Researcher: An arginine stands out on this largely helical site, pairing with an aspartate in the nanobody's framework. The target is a bacterial AraC-family transcriptional regulator.

Target sequence: MNVNQETLEKISTMSGTKLKNLFKEKYGQSITEYTQGKRMNVAETLLLNTKLPIKEIAQSVGYSSHSKFSIYYKRYKGKLPSEVRNLTCDHHNLNCDCSD

Starting nanobody, numbered sequentially rather than by an antibody scheme: QVQLQESGGGLVQPGGSLRLSCAASGSISSANIMGWYRQTPGNQRELVATINSNGLILYADSLKGRFTISRENAENTVYLQMNSLKPEDTAIYYCKYIPLYSRPSASGYWGQGTQVTVSS

In silico complex, binder last:
């Protein structure tokens, strides 16, 4: 699902409350849950496909606070960013650079 | 190696528009993320927008729908259409390219930046 906040706001002239209700009816989740989930999906792609420090990944997806990013990531993905990197290191049989 | 060529910055009045472009050349991965970040003096670079090679887009919440990112995959070029510009949008805008390999390896690549100035 590739719906962004800009598109939703451009399509609707309704108040923010009406927009939120329509979005939740159509997609089964709040706008906030959708937009943050999308950020966490991009963060996961970066965790799996790059060696960027976790702090840099947080900044890249719009978080100035590394600790706040980690909390939200765990909420959405069920694991800390460092845990995801440890799980994906098995193929190389090496300690991954999971530090920031 | 990847080189990024940015263009489209400049001086504009409040309420005006600018279109930034960034062309990536060199050894371009088929899966990648390109995007725009901006920086004011004394602050870290902050997200403006990203778009991956399959079209997934992120925007910073602060944009309020005023900016649109788009991408020409055949040319490895991303664009940022900036409308309703405000003095607070004054910054150096940097293009970023992040290759996505099945074997994680490279850091991201940054352009040199292009100045956007919105006169007050």
């Amino acid at each position: 699902m590739n719906v962004n906040q800009e598109t939703l706001e451009k399509i609707s002239t309704m108040s923010g409350t009406k927009l939120k209700n329509l979005f939740k009816e159509k997609y089964g989740q709040s706008i906030t849950e959708y937009t943050q989930g999308k950020r966490m999906n991009v963060a996961e792609t970066l965790l799996l496909n790059t060696k960027l420090p976790i702090k840099e990944i947080a900044q890249s997806v719009g978080y100035s606070s590394h600790s706040k990013f980690s909390i939200y990531y765990k909420r959405y993905k069920g694991k800390l960013p460092s845990e995801v990197r440890n799980l994906t290191c098995d193929h190389h049989n090496l300690n991954c650079d999971c530090s920031d | 190696q990847v080189q990024l060529q940015e263009s489209g910055g400049g001086l504009v009045q409040p309420g005006g528009s600018l279109r930034l472009s960034c062309a990536a050349s060199g050894s371009i991965s088929s899966a990648n993320i390109m995007g725009w970040y901006r920086q004011t003096p004394g602050n870290q670079r902050e997200l403006v927008a990203t778009i991956n090679s399959n079209g997934l887009i992120l925007y910073a919440d602060s944009l309020k729908g005023r900016f649109t990112i788009s991408r020409e995959n055949a040319e490895n070029t991303v664009y940022l259409q900036m409308n309703s510009l405000k003095p607070e949008d004054t910054a150096i805008y940097y293009c970023k390219y992040i290759p996505l390999y099945s074997r994680p390896s490279a850091s991201g690549y940054w352009g040199q930046g292009t100045q956007v100035t919105v006169s007050s």

Modeller: Every structure and outcome here is computed, and none is measured. That arginine is target Arg39, paired with binder Asp61. Nearby, CDR2 covers target Val42, while CDR3 reaches target Leu46 and the loop beyond.

Researcher: Suppose the first trial swaps in A31S, P104Y and S107V. Is that an upgrade for binding?

Modeller: No, a large predicted downgrade, with no reliable pose. Binder Pro104 in CDR3 rests against target Asn49 and Thr50, while the other two positions contribute little contact. No single edit can be blamed.

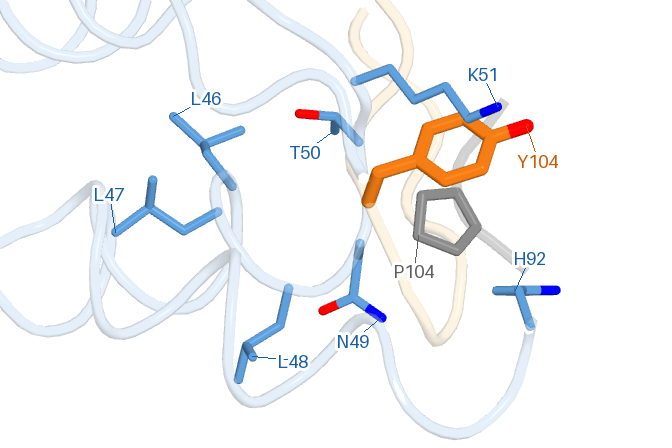
P104Y overlaid on the earlier pose near target Asn49 and Thr50, with the old side chain gray, the new orange and target residues blue. Only one of the repeated predictions is pictured each time, with dashes for its possible hydrogen bonds; the text goes by what most predictions agree on, which may be fewer bonds.

Researcher: Does I98T improve affinity?

Modeller: No, predicted affinity drops sharply, and the docking becomes uncertain. Binder Ile98 in CDR3 lies against target Leu46 and Leu52. Smaller, polar threonine probably covers those oily side chains poorly.

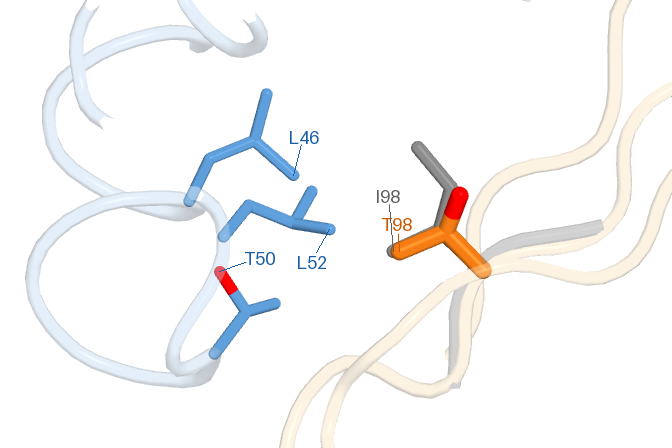
I98T overlaid on the earlier pose beside target Leu46, Thr50 and Leu52.

Researcher: True or false: N52L favors binding.

Modeller: True, as modelled. Binder Asn52 in CDR2 has no lasting contact, whereas leucine meets target Val42, plausibly burying hydrophobic surface. This becomes the best design so far.

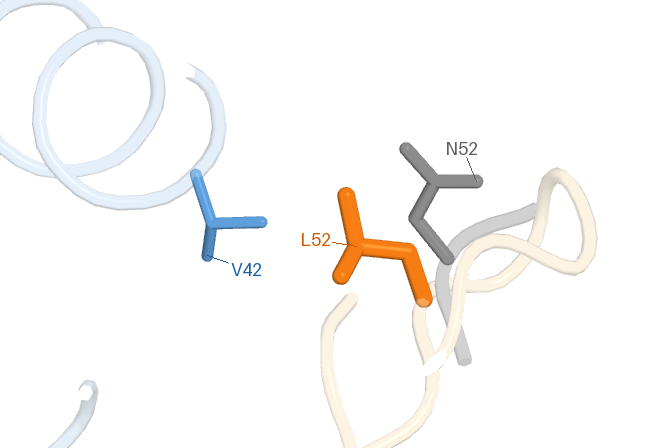
N52L beside target Val42.

Researcher: Would adding L56N, S102R and P104Y improve our hit?

Modeller: No, the predicted change is lateral, so we leave it. Binder position 56 gives up a faint touch on target Val42, and Arg102 only grazes the target. Binder Tyr104 meets target Leu52 instead of Asn49, Thr50 and Lys51, so tyrosine can be accommodated here.

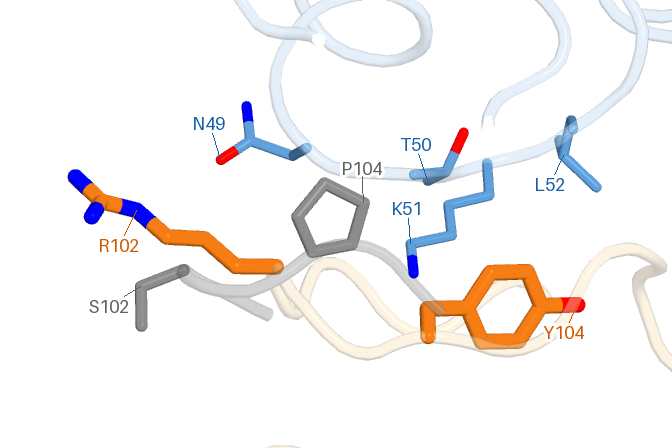
P104Y and S102R near target Asn49 through Leu52, with the old binder overlaid on the new pose.

Researcher: Are L52I and I98M together an upgrade?

Modeller: No, a steep predicted downgrade, without a credible pose. Both stay hydrophobic, so altered shape may spoil the fit against target Val42 or the target's two leucines.

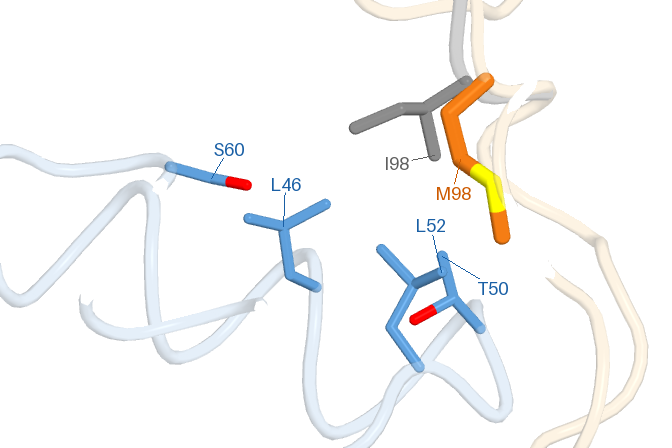
I98M overlaid on the earlier pose near target Leu46 and Leu52.

Researcher: Does affinity improve with Y59V?

Modeller: No, computed affinity plunges, and no dependable pose emerges. Binder Tyr59 in CDR2 hydrogen-bonds to target Arg39 through its backbone, which valine also has, so the contacts leave this unexplained.

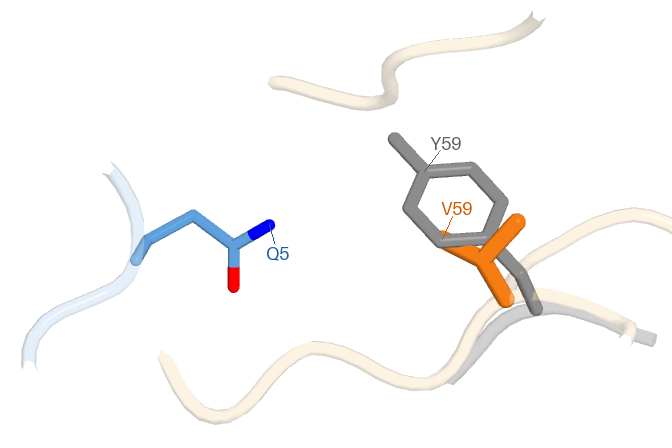
Y59V near target Gln5.

Researcher: True or false: L52S with A106I favors binding.

Modeller: False; predicted binding suffers badly, and placement is uncertain. Serine removes the leucine covering target Val42, while isoleucine adds bulk where binder Ala106 meets target Lys51. Either could matter.

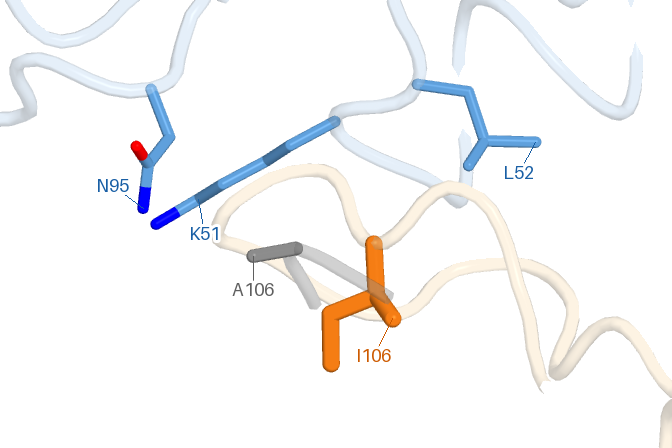
A106I overlaid on the earlier pose near target Lys51 and Leu52.

Researcher: Would the L58M variant improve on the best design so far?

Modeller: No, it is a major predicted setback, with no trustworthy pose. Binder Leu58 in CDR2 nestles among target Lys38, Arg39, Val42 and Val61. Longer, flexible methionine may fit that hollow poorly.

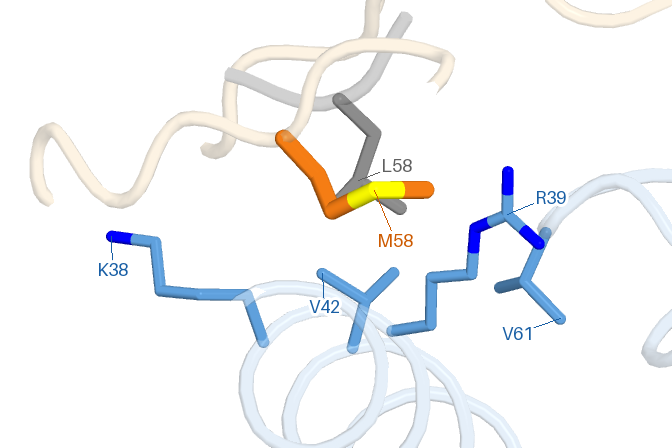
L58M among target Lys38, Arg39, Val42 and Val61.

Researcher: Suppose we introduce I57L, S105H and S107R. An upgrade?

Modeller: No, a large predicted downgrade, leaving the docking unresolved. Binder Ile57 and Ser105 make backbone hydrogen bonds with target Lys38 and Lys51, respectively. New side chains might displace those backbones, but the cause isn't isolated.

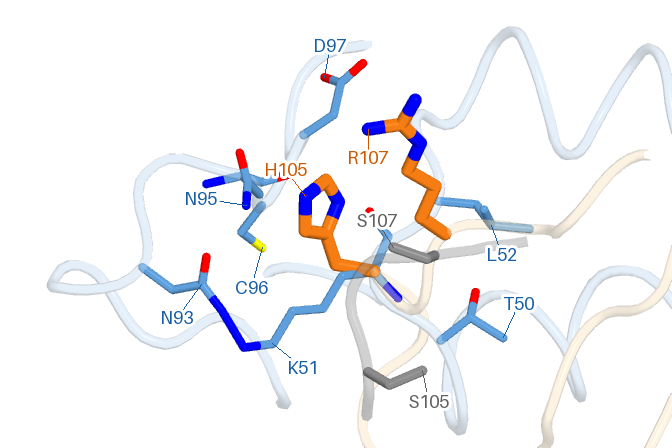
S105H and S107R overlaid on the earlier pose near target Lys51 and Leu52.

Researcher: Do L100Q, Y101D and R103K improve affinity?

Modeller: No, modelled affinity falls steeply, with no convincing pose. In CDR3, Leu100 leans on target Thr45 and Asn49, Tyr101 bonds to that asparagine through its backbone, and Arg103 has no steady partner. Losing leucine's nonpolar surface is one possible cause.

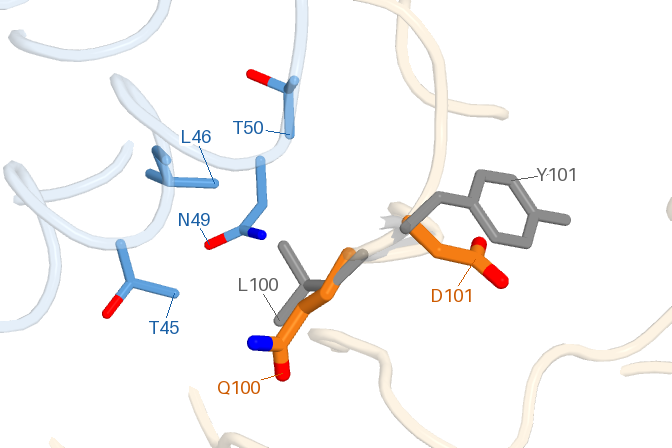
L100Q and Y101D overlaid on the earlier pose near target Thr45 and Asn49.

Researcher: True or false: L58I favors binding.

Modeller: False; it strongly disfavors predicted binding, and the pose is unreliable. Isoleucine matches leucine's size but branches closer to the backbone. Together with methionine's result, this suggests the hollow by target Val42 and Val61 selects for shape.

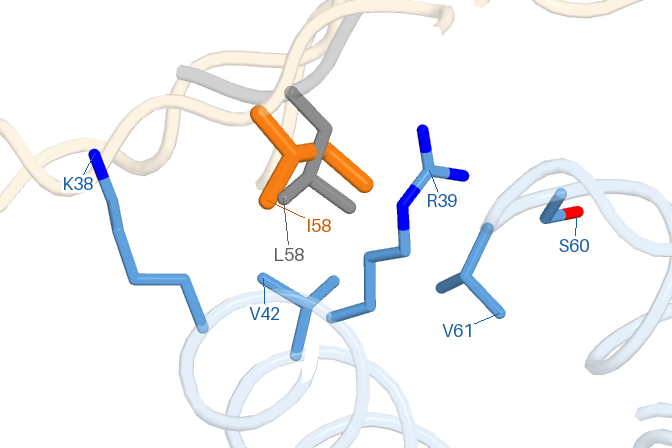
L58I among target Lys38, Arg39, Val42 and Val61.

Researcher: Would P104K with G108L improve our hit?

Modeller: Yes, a predicted improvement, and both edits carry forward. Binder Gly108 in CDR3 only brushes target Leu52, whereas leucine presses against it and target Glu56. Binder Lys104 trades proline's packing for a light touch on target Lys51. The added leucine surface may help, though the edits are not separated.

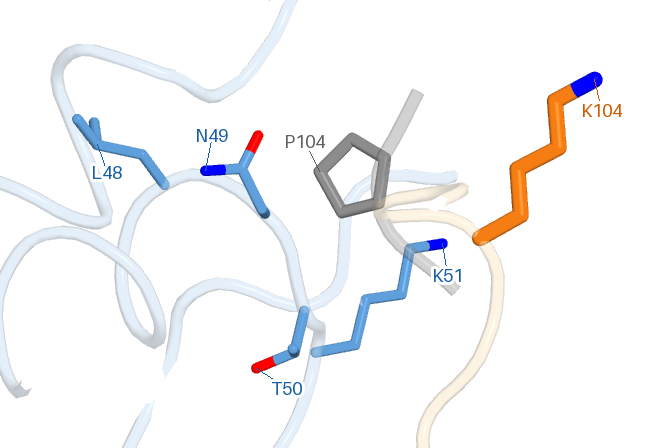
P104K beside target Leu48, Asn49, Thr50 and Lys51.

Researcher: Suppose I33L, Y101K and S107V go in next. Is that an upgrade?

Modeller: Yes, a predicted upgrade, giving a new best design so far. Binder Leu33 in CDR1 keeps isoleucine's contact with target Leu46, while Lys101 and Val107 only skim the target. Binder Leu52 also reaches target Thr45. These small shifts don't reveal which edit helps.

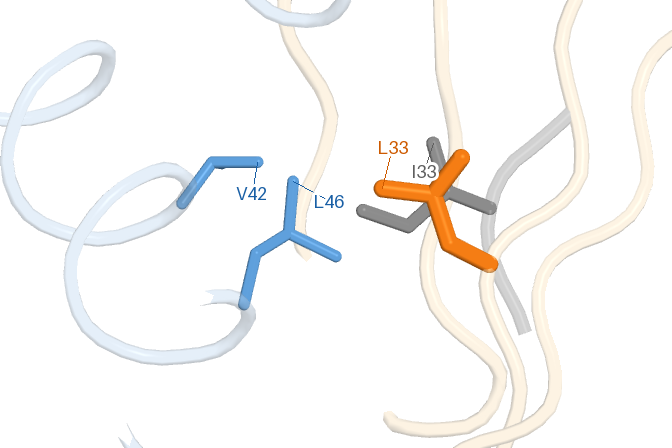
I33L near target Val42 and Leu46.

Researcher: Does I98L improve affinity?

Modeller: No, predicted affinity drops. Leucine still meets target Leu46 and Leu52, and even adds target Thr50. Extra contact need not mean better fit; isoleucine's shape seems to suit this spot.

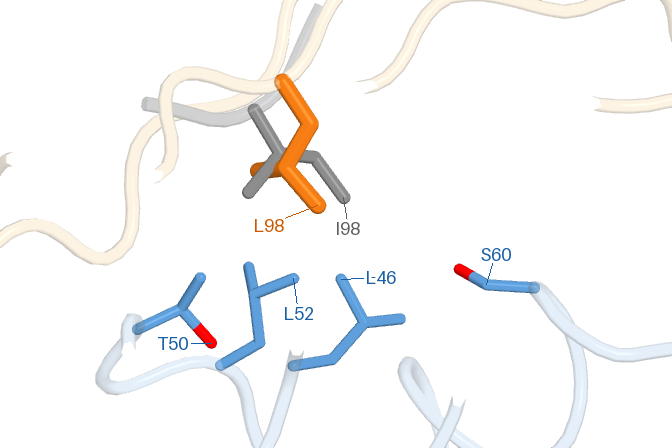
I98L near target Leu46, Thr50 and Leu52.

Researcher: True or false: L100A with L108F favors binding.

Modeller: False; predicted binding is much weaker. Alanine loses leucine's contact with target Asn49, and binder Leu47 leaves target Val61. Binder Phe108 still meets target Leu52 and Glu56. Lost packing could explain it, but so could the bulkier ring.

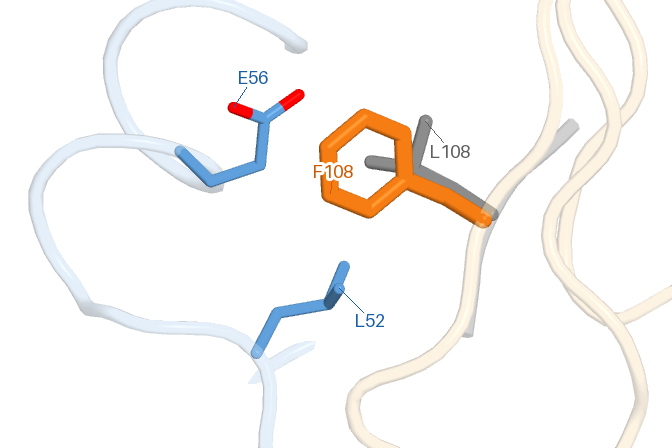
L108F beside target Leu52 and Glu56.

Researcher: Would Y59Q, L100K and L108I improve our hit?

Modeller: No, a severe predicted setback. Binder Gln59 and Lys100 find no steady partners, and Ile98 loses target Leu46, although Ile108 keeps leucine's neighbors. Every replacement of binder Leu100 so far accompanies a large loss, though never as a lone edit.

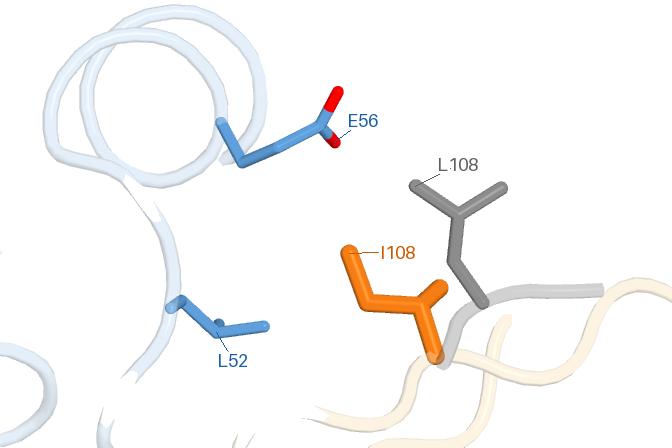
L108I beside target Leu52 and Glu56.

Researcher: Are L56I and Y59T an upgrade?

Modeller: No, more of a wash in the prediction, so neither is kept. Binder positions 52 and 56 loosen on target Val42, while Leu58 gains target Lys38, perhaps compensating. Threonine loses only tyrosine's faint touch on target Arg39, so that ring looks dispensable here.

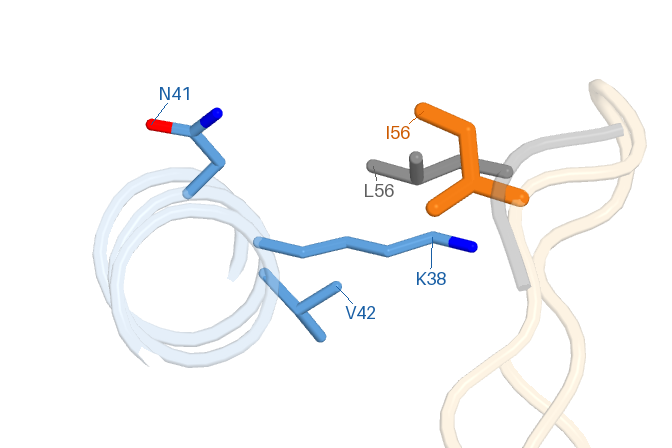
L56I near target Lys38, Asn41 and Val42.

Researcher: Does affinity improve with Y59R, K104L and S105T?

Modeller: No, computed affinity drops heavily. In the best design so far, binder Lys104 now lies along target Leu48 through Lys51 and hydrogen-bonds to the Leu48 backbone. Leucine cannot make that side-chain bond. Binder Thr105 keeps its backbone bond and Arg59 finds no partner, while Leu33 and Leu52 lose their packing. Several changes may contribute.

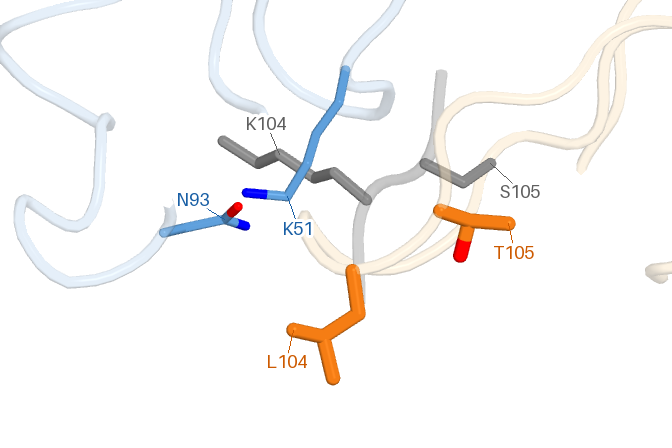
K104L and S105T near target Lys51 and Asn93, with the old binder overlaid on the new pose.

Researcher: True or false: L33Y with I98Y favors binding.

Modeller: False; the pair disfavors predicted binding. Both tyrosines keep target Leu46 and hydrogen-bond to target Ser60, but framework Tyr37 loses its own hold on that serine, and binder Leu100 leaves target Asn49. The rings seem to displace existing contacts.

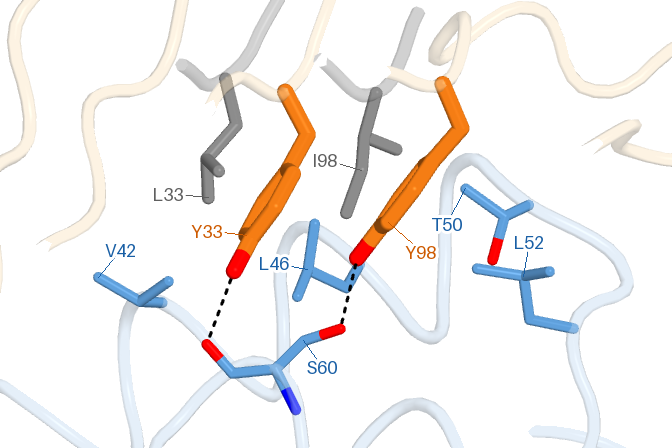
I98Y and L33Y near target Leu46, Leu52 and Ser60.

Researcher: Which design is best overall?

Modeller: The one carrying I33L, N52L, Y101K, P104K, S107V and G108L. Its interface is confidently modelled, and its predicted binding is far better than the start's.

Final sequence: QVQLQESGGGLVQPGGSLRLSCAASGSISSANLMGWYRQTPGNQRELVATILSNGLILYADSLKGRFTISRENAENTVYLQMNSLKPEDTAIYYCKYIPLKSRKSAVLYWGQGTQVTVSS

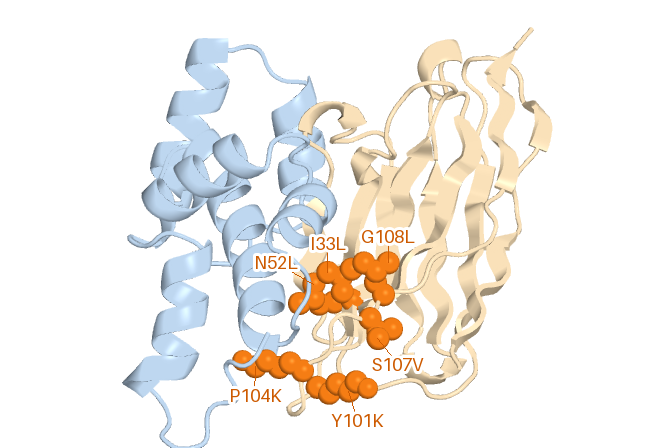
The final complex, with the target pale blue, the binder pale orange and side chains changed from the start as orange spheres.

Researcher: What does this target want from a binder?

Modeller: The predictions favor closely fitted aliphatic side chains. Single edits support binder Leu52 on target Val42, Leu58 between target Arg39, Val42 and Val61, and Ile98 on target Leu46 and Leu52. Combined edits more tentatively support binder leucines at 33, 100 and 108, and Lys104 reaching the target's Leu48 backbone.

Around these, the favored design keeps binder Asp61 paired with target Arg39, Tyr37 and Lys96 bonded to target Ser60, Leu47 against target Val61, and backbone bonds from binder positions 57 and 105. The predictions argue against a small polar residue at binder position 98, tyrosines at both 33 and 98, and even conservative swaps at 58 or 98.